# Mutating a nanobody against an XRE family regulator

The target is a bacterial XRE family transcriptional regulator.

Target sequence: MSRELQNSPDILARAFGDVLRSVRKERGLSQEELGDESGYHRTYVSLLERGLKSPSLQTIFQLAHALNTPPSKLLADVEGVMREMTP

Starting nanobody, numbered sequentially along the chain: QVQLVETGGGLVQPGGSLRLSCTASGFTSSVSARTWYRQAPGKQRELVAVISPSGGLTNYTDSVRGRFTISRDNTKNMVYLQMNSLKPEDTAVYYCNVSRSSSWGQGTQVTVSS

Here is the predicted structure of the unmutated complex.
């Protein structure tokens, strides 16, 4: 496996965005509904899910609470994806 | 408990193509990465491709990069491996998996023979 993905400066943002989208869809929420529940505009949710913005710690907590999941579980899932993408 | 079924293998000539499919049942988490592995006779099982939970990230072992494409359809709980420009070195049993689970399916045989 190539190590380009592991060493990308935005791999964390991309992994976070991928996990965020997966959990949001699992909960049956649109990007707009997640935005409304978390206090962010739909456009910002879209940027996060595409890995184009890095969330602050506060953003992570607000999104996790809107998704009814512990922030620690959300971050553990992000770590898991990062490990799997760089075998 | 996860149950995995691989299909789509077969015998092809070098340069040919195959599309493998993986059905999964019995697991409930949507946030798991999905993988394809292969095992040639007398060799250890090796990772071939990985795809992130939403499909936005992929990675491949160097020997297949540019020739194989992993994809997923979460509405059908399906994972695919499109294999193009097949070489005799690709001959192996191919397995799919979920986050390196210890549960394995029967695999699907791919044989590339001149």

Every structure here is a model, and every effect on binding is a prediction, not a measurement.

## 1. How does the nanobody respond to S52E + L57I in CDR2?

This candidate ranks far worse than the starting design, our baseline. There, binder S52 hydrogen-bonds to target D18, while binder L57 rests against target R14, A15 and M85. Glutamate would bring a negative charge toward D18, a plausible conflict. However, the candidate cannot be placed reliably on the target, and neither mutation can be blamed separately.

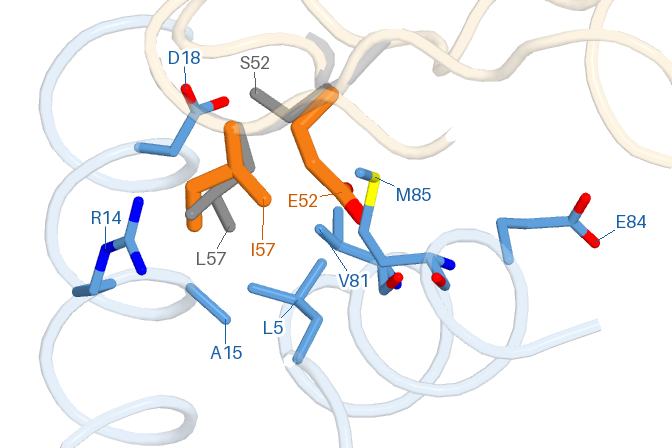
S52E + L57I overlaid on the earlier pose near target R14, A15, D18 and M85, with old side chains gray, new ones orange and target residues blue. Dashes in these pictures mark polar contacts in a single prediction; the text follows the consensus of the predictions, so the two can differ.

## 2. What about S52P + S99A, in CDR2 and CDR3?

Predicted affinity falls sharply, and the binding geometry becomes uncertain. Proline removes the hydroxyl that binder S52 offers target D18 and also constrains the backbone. Binder S99 only grazes target E84 in the baseline, so the proline is the likelier cause, though this pair alone cannot show it.

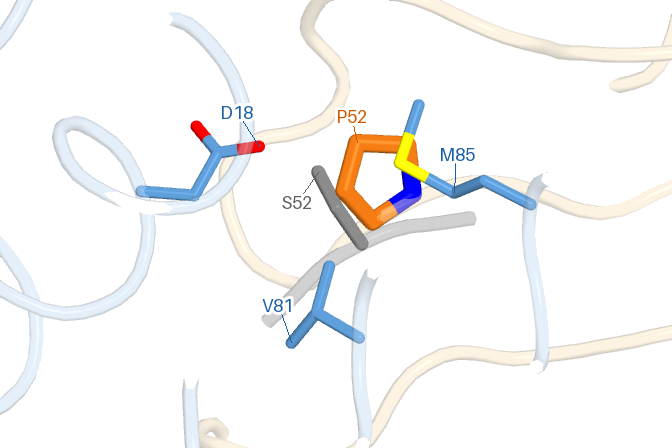
S52P with target D18, V81 and M85.

## 3. Where do two CDR2 tyrosines, V50Y + S54Y, leave the design?

It comes out far behind in the prediction, with no dependable model of the complex. Binder V50 normally lies against target E84 and M85. Binder S54 sits against target D18 and R21, hydrogen-bonding to D18 and the backbone of S22. Aromatic rings may be too large for one or both sites.

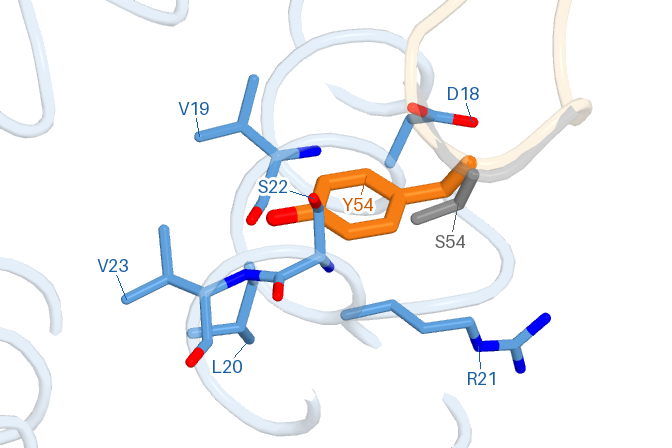
S54Y overlaid on the earlier pose, near target D18, R21 and S22.

## 4. How do the flexible side chains of S52M + N59M fare?

The candidate is far inferior by the score, and its placement is unresolved. Besides the bond from binder S52 to target D18, it puts at risk the contacts of binder N59, which touches target M1 and L5 and hydrogen-bonds to the M85 backbone. Methionine is a poor substitute for a hydroxyl or an amide as a hydrogen-bond partner, which may explain the drop.

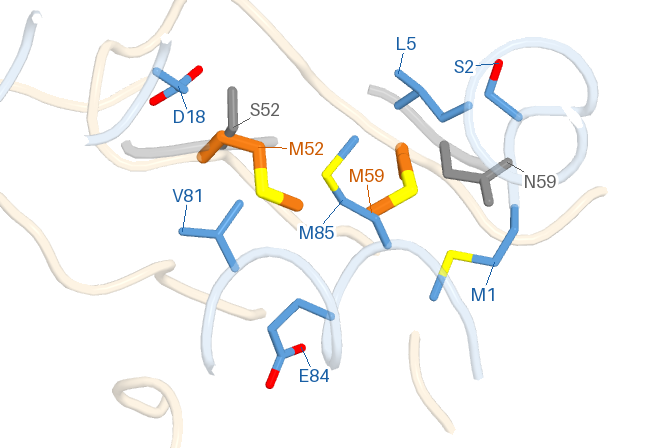
S52M + N59M with target M1, L5, D18 and M85.

## 5. What happens when L57G removes a CDR2 side chain?

Predicted affinity falls. Leucine covers target R14, A15 and M85, whereas glycine only brushes D18 and M85. Nearby, binder G55 loses its bond to target D18, and binder S54 trades bonds to the target's D18 and S22 backbone for one to the D18 side chain. Binder R100 gains a bond to the backbone of target A76. The leucine seems both to cover the surface and to steady the loop.

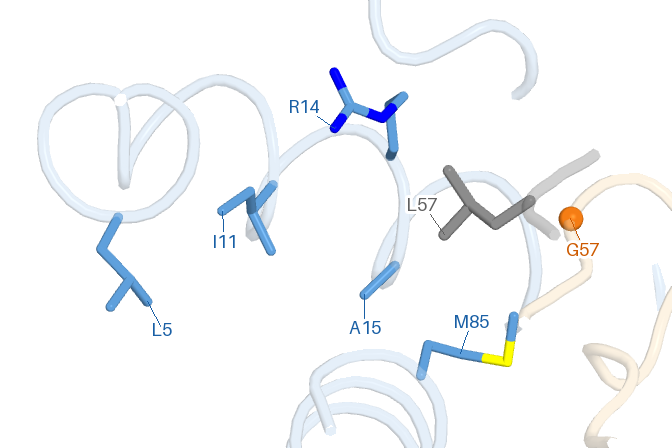
L57G with target R14, A15 and M85.

## 6. What follows from the branched pair S52I + T58V?

The design ranks far worse and yields no trustworthy pose. Binder T58 has only marginal contact with target L5 and M85, and valine keeps roughly its shape. Isoleucine at binder position 52 adds bulk and removes the hydroxyl that bonds to target D18. That makes it the stronger suspect, although it is not tested alone.

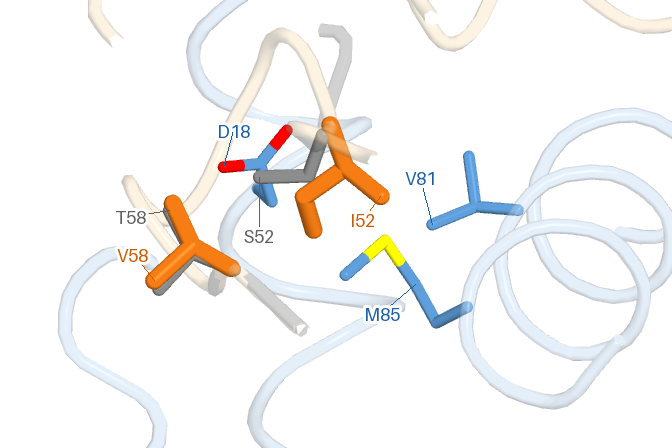
S52I + T58V overlaid on the earlier pose, near target D18, V81 and M85.

## 7. How does CDR2 take S54P + G56L?

This pair lands far behind in the prediction, without a reliable binding arrangement. In the baseline, binder S54 and G56 both hydrogen-bond to target D18 through their backbones. Proline has no backbone NH to donate, and leucine cannot easily adopt all the angles open to glycine. Either could disrupt the turn.

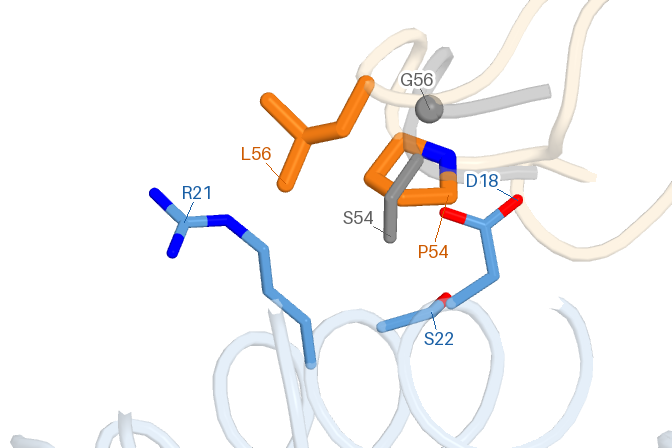
S54P + G56L with target D18, R21 and S22.

## 8. What does a negative charge do in L57D?

The candidate ranks lower. Aspartate forms a salt bridge with target R14 and still touches M85, but leucine's contact with A15 is gone. Binder S54 also rearranges its hydrogen bonds and no longer sits snugly against target D18. Together with L57G, this suggests that nonpolar coverage is worth more here than an exposed charge pair.

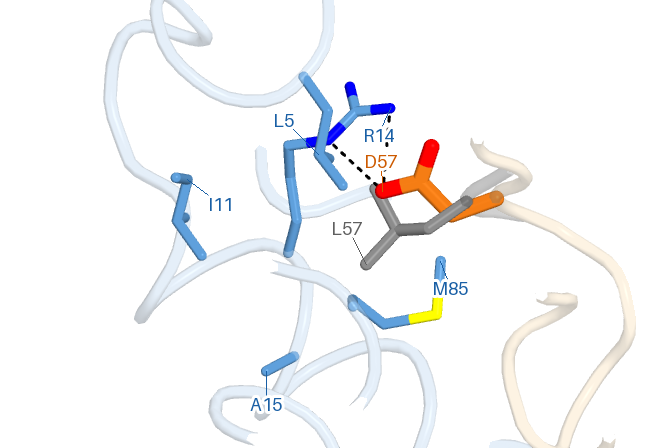
L57D with target R14, A15 and M85.

## 9. And a positive charge, with G55R?

Predicted affinity drops. The backbone hydrogen bond from binder G55 to target D18 disappears, and the new arginine ends up close to target K25, which is also positive. Repulsion and the loss of a flexible glycine are both plausible causes. An acidic residue nearby does not guarantee an arginine a partner.

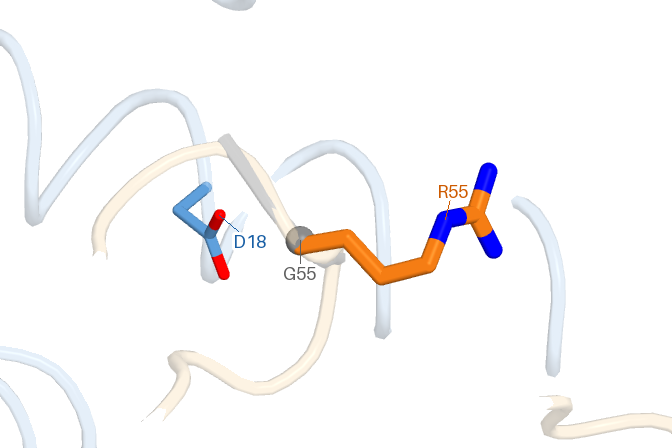
G55R with target D18.

## 10. What comes of trimming the turn with S54G?

This candidate is inferior by the score. Glycine keeps the backbone bond to target D18, but loses serine's bonds to the target's D18 and S22 backbone and its close fit against D18 and R21. Some part of the side chain evidently helps, although this mutation cannot tell us whether it is the carbon or the hydroxyl.

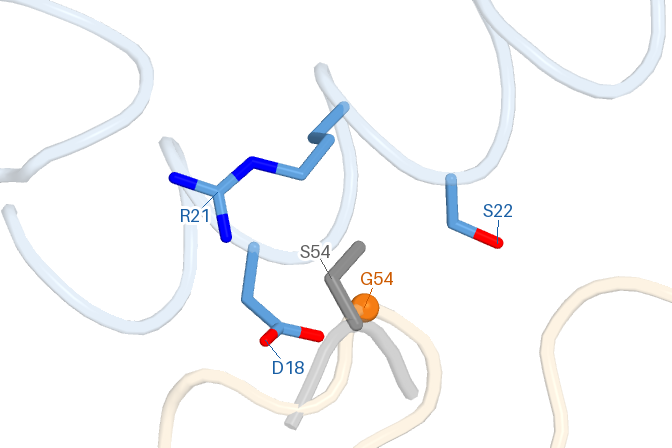
S54G with target D18, R21 and S22.

## 11. What does S99A do by itself in CDR3?

It ranks better and becomes the new baseline. Where serine barely reaches target E84, alanine settles against it, and binder A33 gains a backbone hydrogen bond to the same glutamate. Removing the hydroxyl may allow a closer fit. The result also points to S52P as the source of the loss in candidate 2.

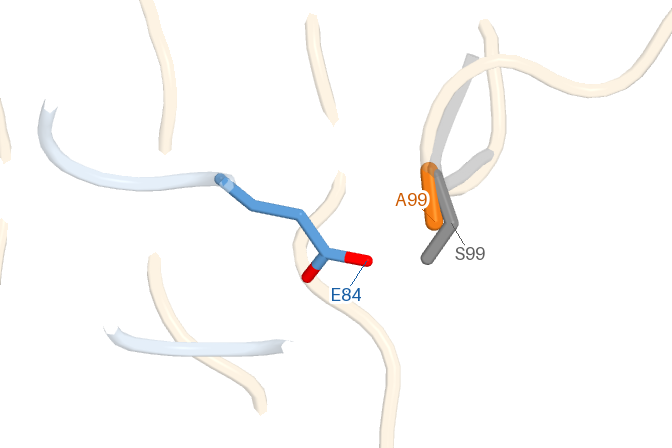
S99A with target E84.

## 12. What changes when S54A is added?

Predicted affinity rises, so S54A is carried forward with S99A. Alanine gives up serine's side-chain hydrogen bonds but keeps the backbone bond to target D18 and the contacts with D18, R21 and S22. Elsewhere, binder V31 loses touch with target V19.

Since glycine ranks below serine and alanine above it, the useful part appears to be the first side-chain carbon. The hydroxyl's bonds may not repay the cost of taking it out of water.

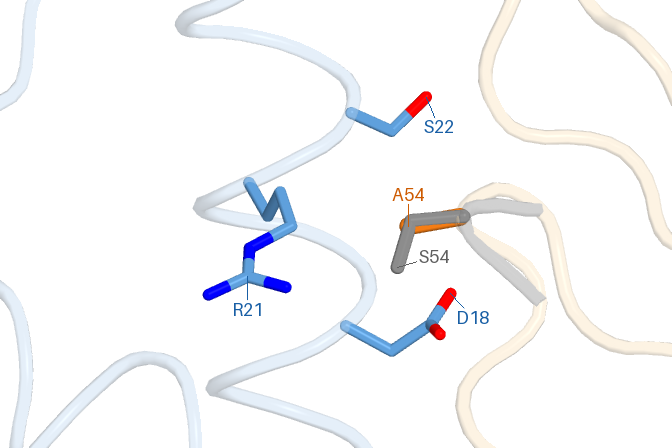
S54A with target D18, R21 and S22.

## 13. How does A54S + T58I compare?

It comes out behind in the prediction. The restored serine bonds to the target's D18 and S22 backbone, while binder residue 58 remains peripheral, now skimming target R3 and M85 instead of L5 and M85. Binder S52 loosens against target D18, and binder N59 leaves target L5. Undoing the previous gain could account for the result, so the effect of T58I is unclear.

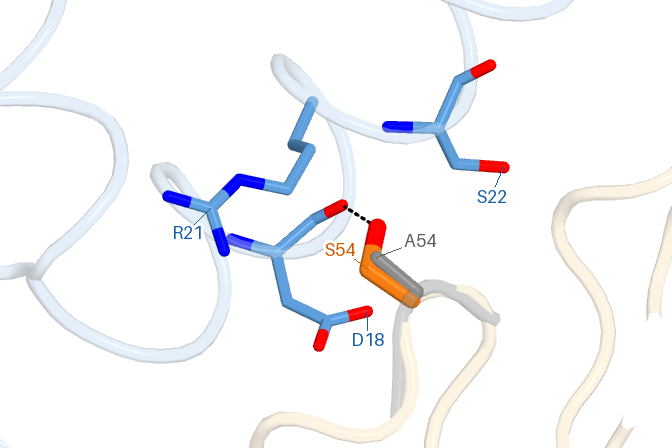
A54S with target D18, R21 and S22.

## 14. What do A33V + R100G bring to CDR1 and CDR3?

The pair is superior by the score, and both mutations join the baseline. Binder A33 touches only target E84, while valine reaches V81, E84 and M85, though the backbone bond to E84 is lost. Binder V31 also regains target V19.

Binder R100 forms a salt bridge with target E84 in the starting design, but by this stage it merely grazes target R83. Glycine removes that positive charge and lightly touches E84. Broader nonpolar contact and the removal of an idle arginine may each contribute, and the pair does not separate them.

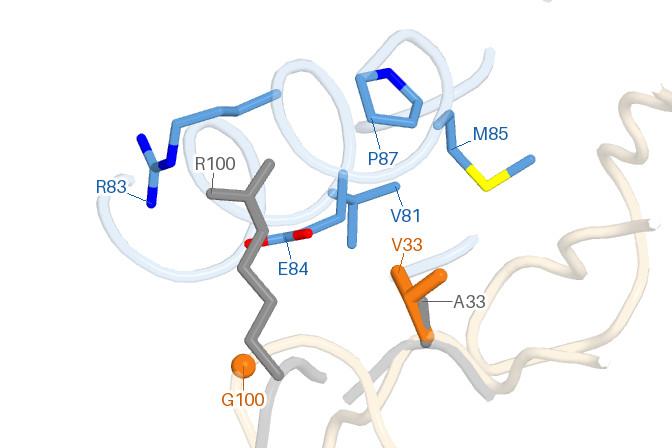
A33V + R100G with target V81, R83, E84 and M85.

## 15. What is the effect of S30P in CDR1?

Predicted affinity is about unchanged, and the baseline keeps its serine. Proline gives up the hydrogen bond to target E26 but still lies against that residue, and it gains a backbone bond to target S22. Binder V31 loses its contact with target V19. These gains and losses may roughly cancel.

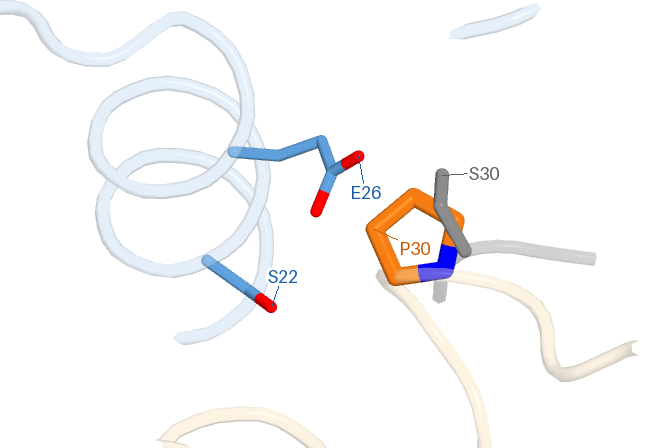
S30P with target S22 and E26.

## 16. What if P53H exchanges one ring for another?

The candidate ranks far lower. Binder P53 rests on the nonpolar side chain of target V81. Histidine leaves V81, touches target S22 and makes a backbone bond to D18. Binder A54 loses its own contact with S22, while binder L57 gains one with target M85. The new contacts apparently cannot replace proline's fit against V81, or perhaps its hold on the loop's shape.

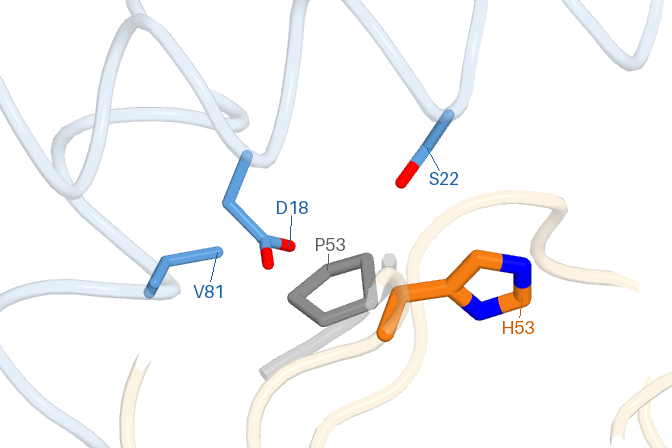
P53H with target D18, S22 and V81.

## 17. Where does S52I + A54L rank?

It is far inferior by the score, with no convincing placement on the target. In the baseline, binder S52 bonds to target D18 and touches M85, and binder A54 fits against target D18, R21 and S22. Both mutations enlarge small residues around the same aspartate, so crowding is plausible, as is a cost from losing the serine's hydroxyl.

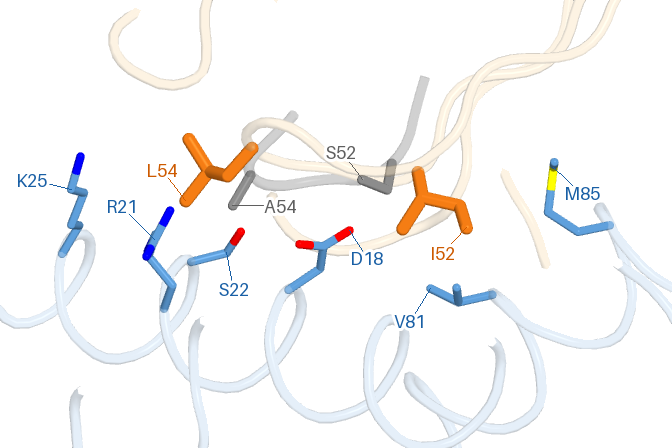
S52I + A54L with target D18, R21, S22 and M85.

## 18. How does the neighboring pair P53S + A54I perform?

Predicted affinity falls steeply. Serine at binder position 53 bonds to target D18 through both backbone and side chain, but abandons V81. Isoleucine keeps the same partners as alanine. Farther along, binder G55 and G56 lose their backbone bonds to D18, and framework residue L47 loses target P87. The turn seems to have shifted, though either mutation could be responsible.

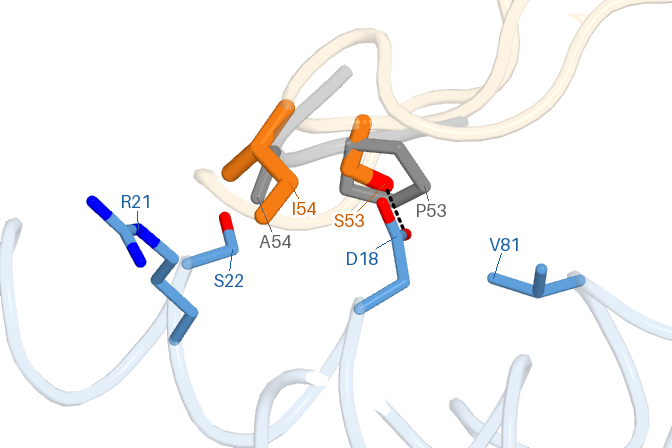
P53S + A54I with target D18, R21, S22 and V81.

## 19. What happens with G56D + L57Y?

The candidate ranks far worse, and its pose cannot be trusted. Binder G56 normally makes a backbone bond to target D18, so aspartate would both restrict the turn and bring like charges together. Tyrosine adds bulk where binder L57 meets target R14. Both explanations are plausible, and neither is isolated.

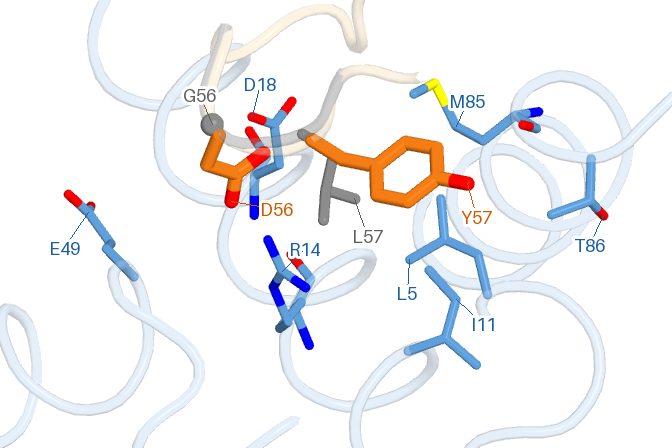
G56D + L57Y overlaid on the earlier pose, near target R14, D18 and M85.

## What does this target want from a binder?

The best design is candidate 14, carrying A33V + S54A + S99A + R100G. It ranks far better than the start, and its interface is predicted with confidence.

Final nanobody: QVQLVETGGGLVQPGGSLRLSCTASGFTSSVSVRTWYRQAPGKQRELVAVISPAGGLTNYTDSVRGRFTISRDNTKNMVYLQMNSLKPEDTAVYYCNVAGSSSWGQGTQVTVSS

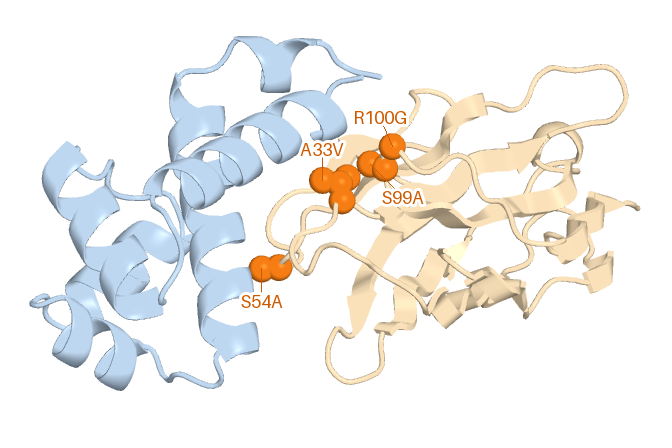
The whole final complex, with the target pale blue, the binder pale orange and side chains that differ from the start as orange spheres.

The predictions favor a compact CDR2 turn around target D18, held by the hydroxyl of binder S52 and the backbones of A54, G55 and G56. Every candidate that replaces S52 ranks far worse, though each carries a second mutation. Binder position 54 does best with alanine, and the glycines at 55 and 56 are worth keeping.

Around that turn, the models favor nonpolar side chains of modest size: binder P53 against target V81, L57 against R14, and A99 against E84. Binder V33 spans target V81, E84 and M85, although its gain comes paired with R100G. Binder V50 and N59 also engage target M85, while L47 and N59 meet the target's chain ends. Binder position 30, beside target E26, accepts serine or proline.

The predictions argue against bulky residues in the turn, charges at binder positions 55 to 57, and removing the side chain at 54 or 57. Above all, they disfavor buying a new hydrogen bond or salt bridge at the expense of a close nonpolar fit or the backbone bonds to target D18.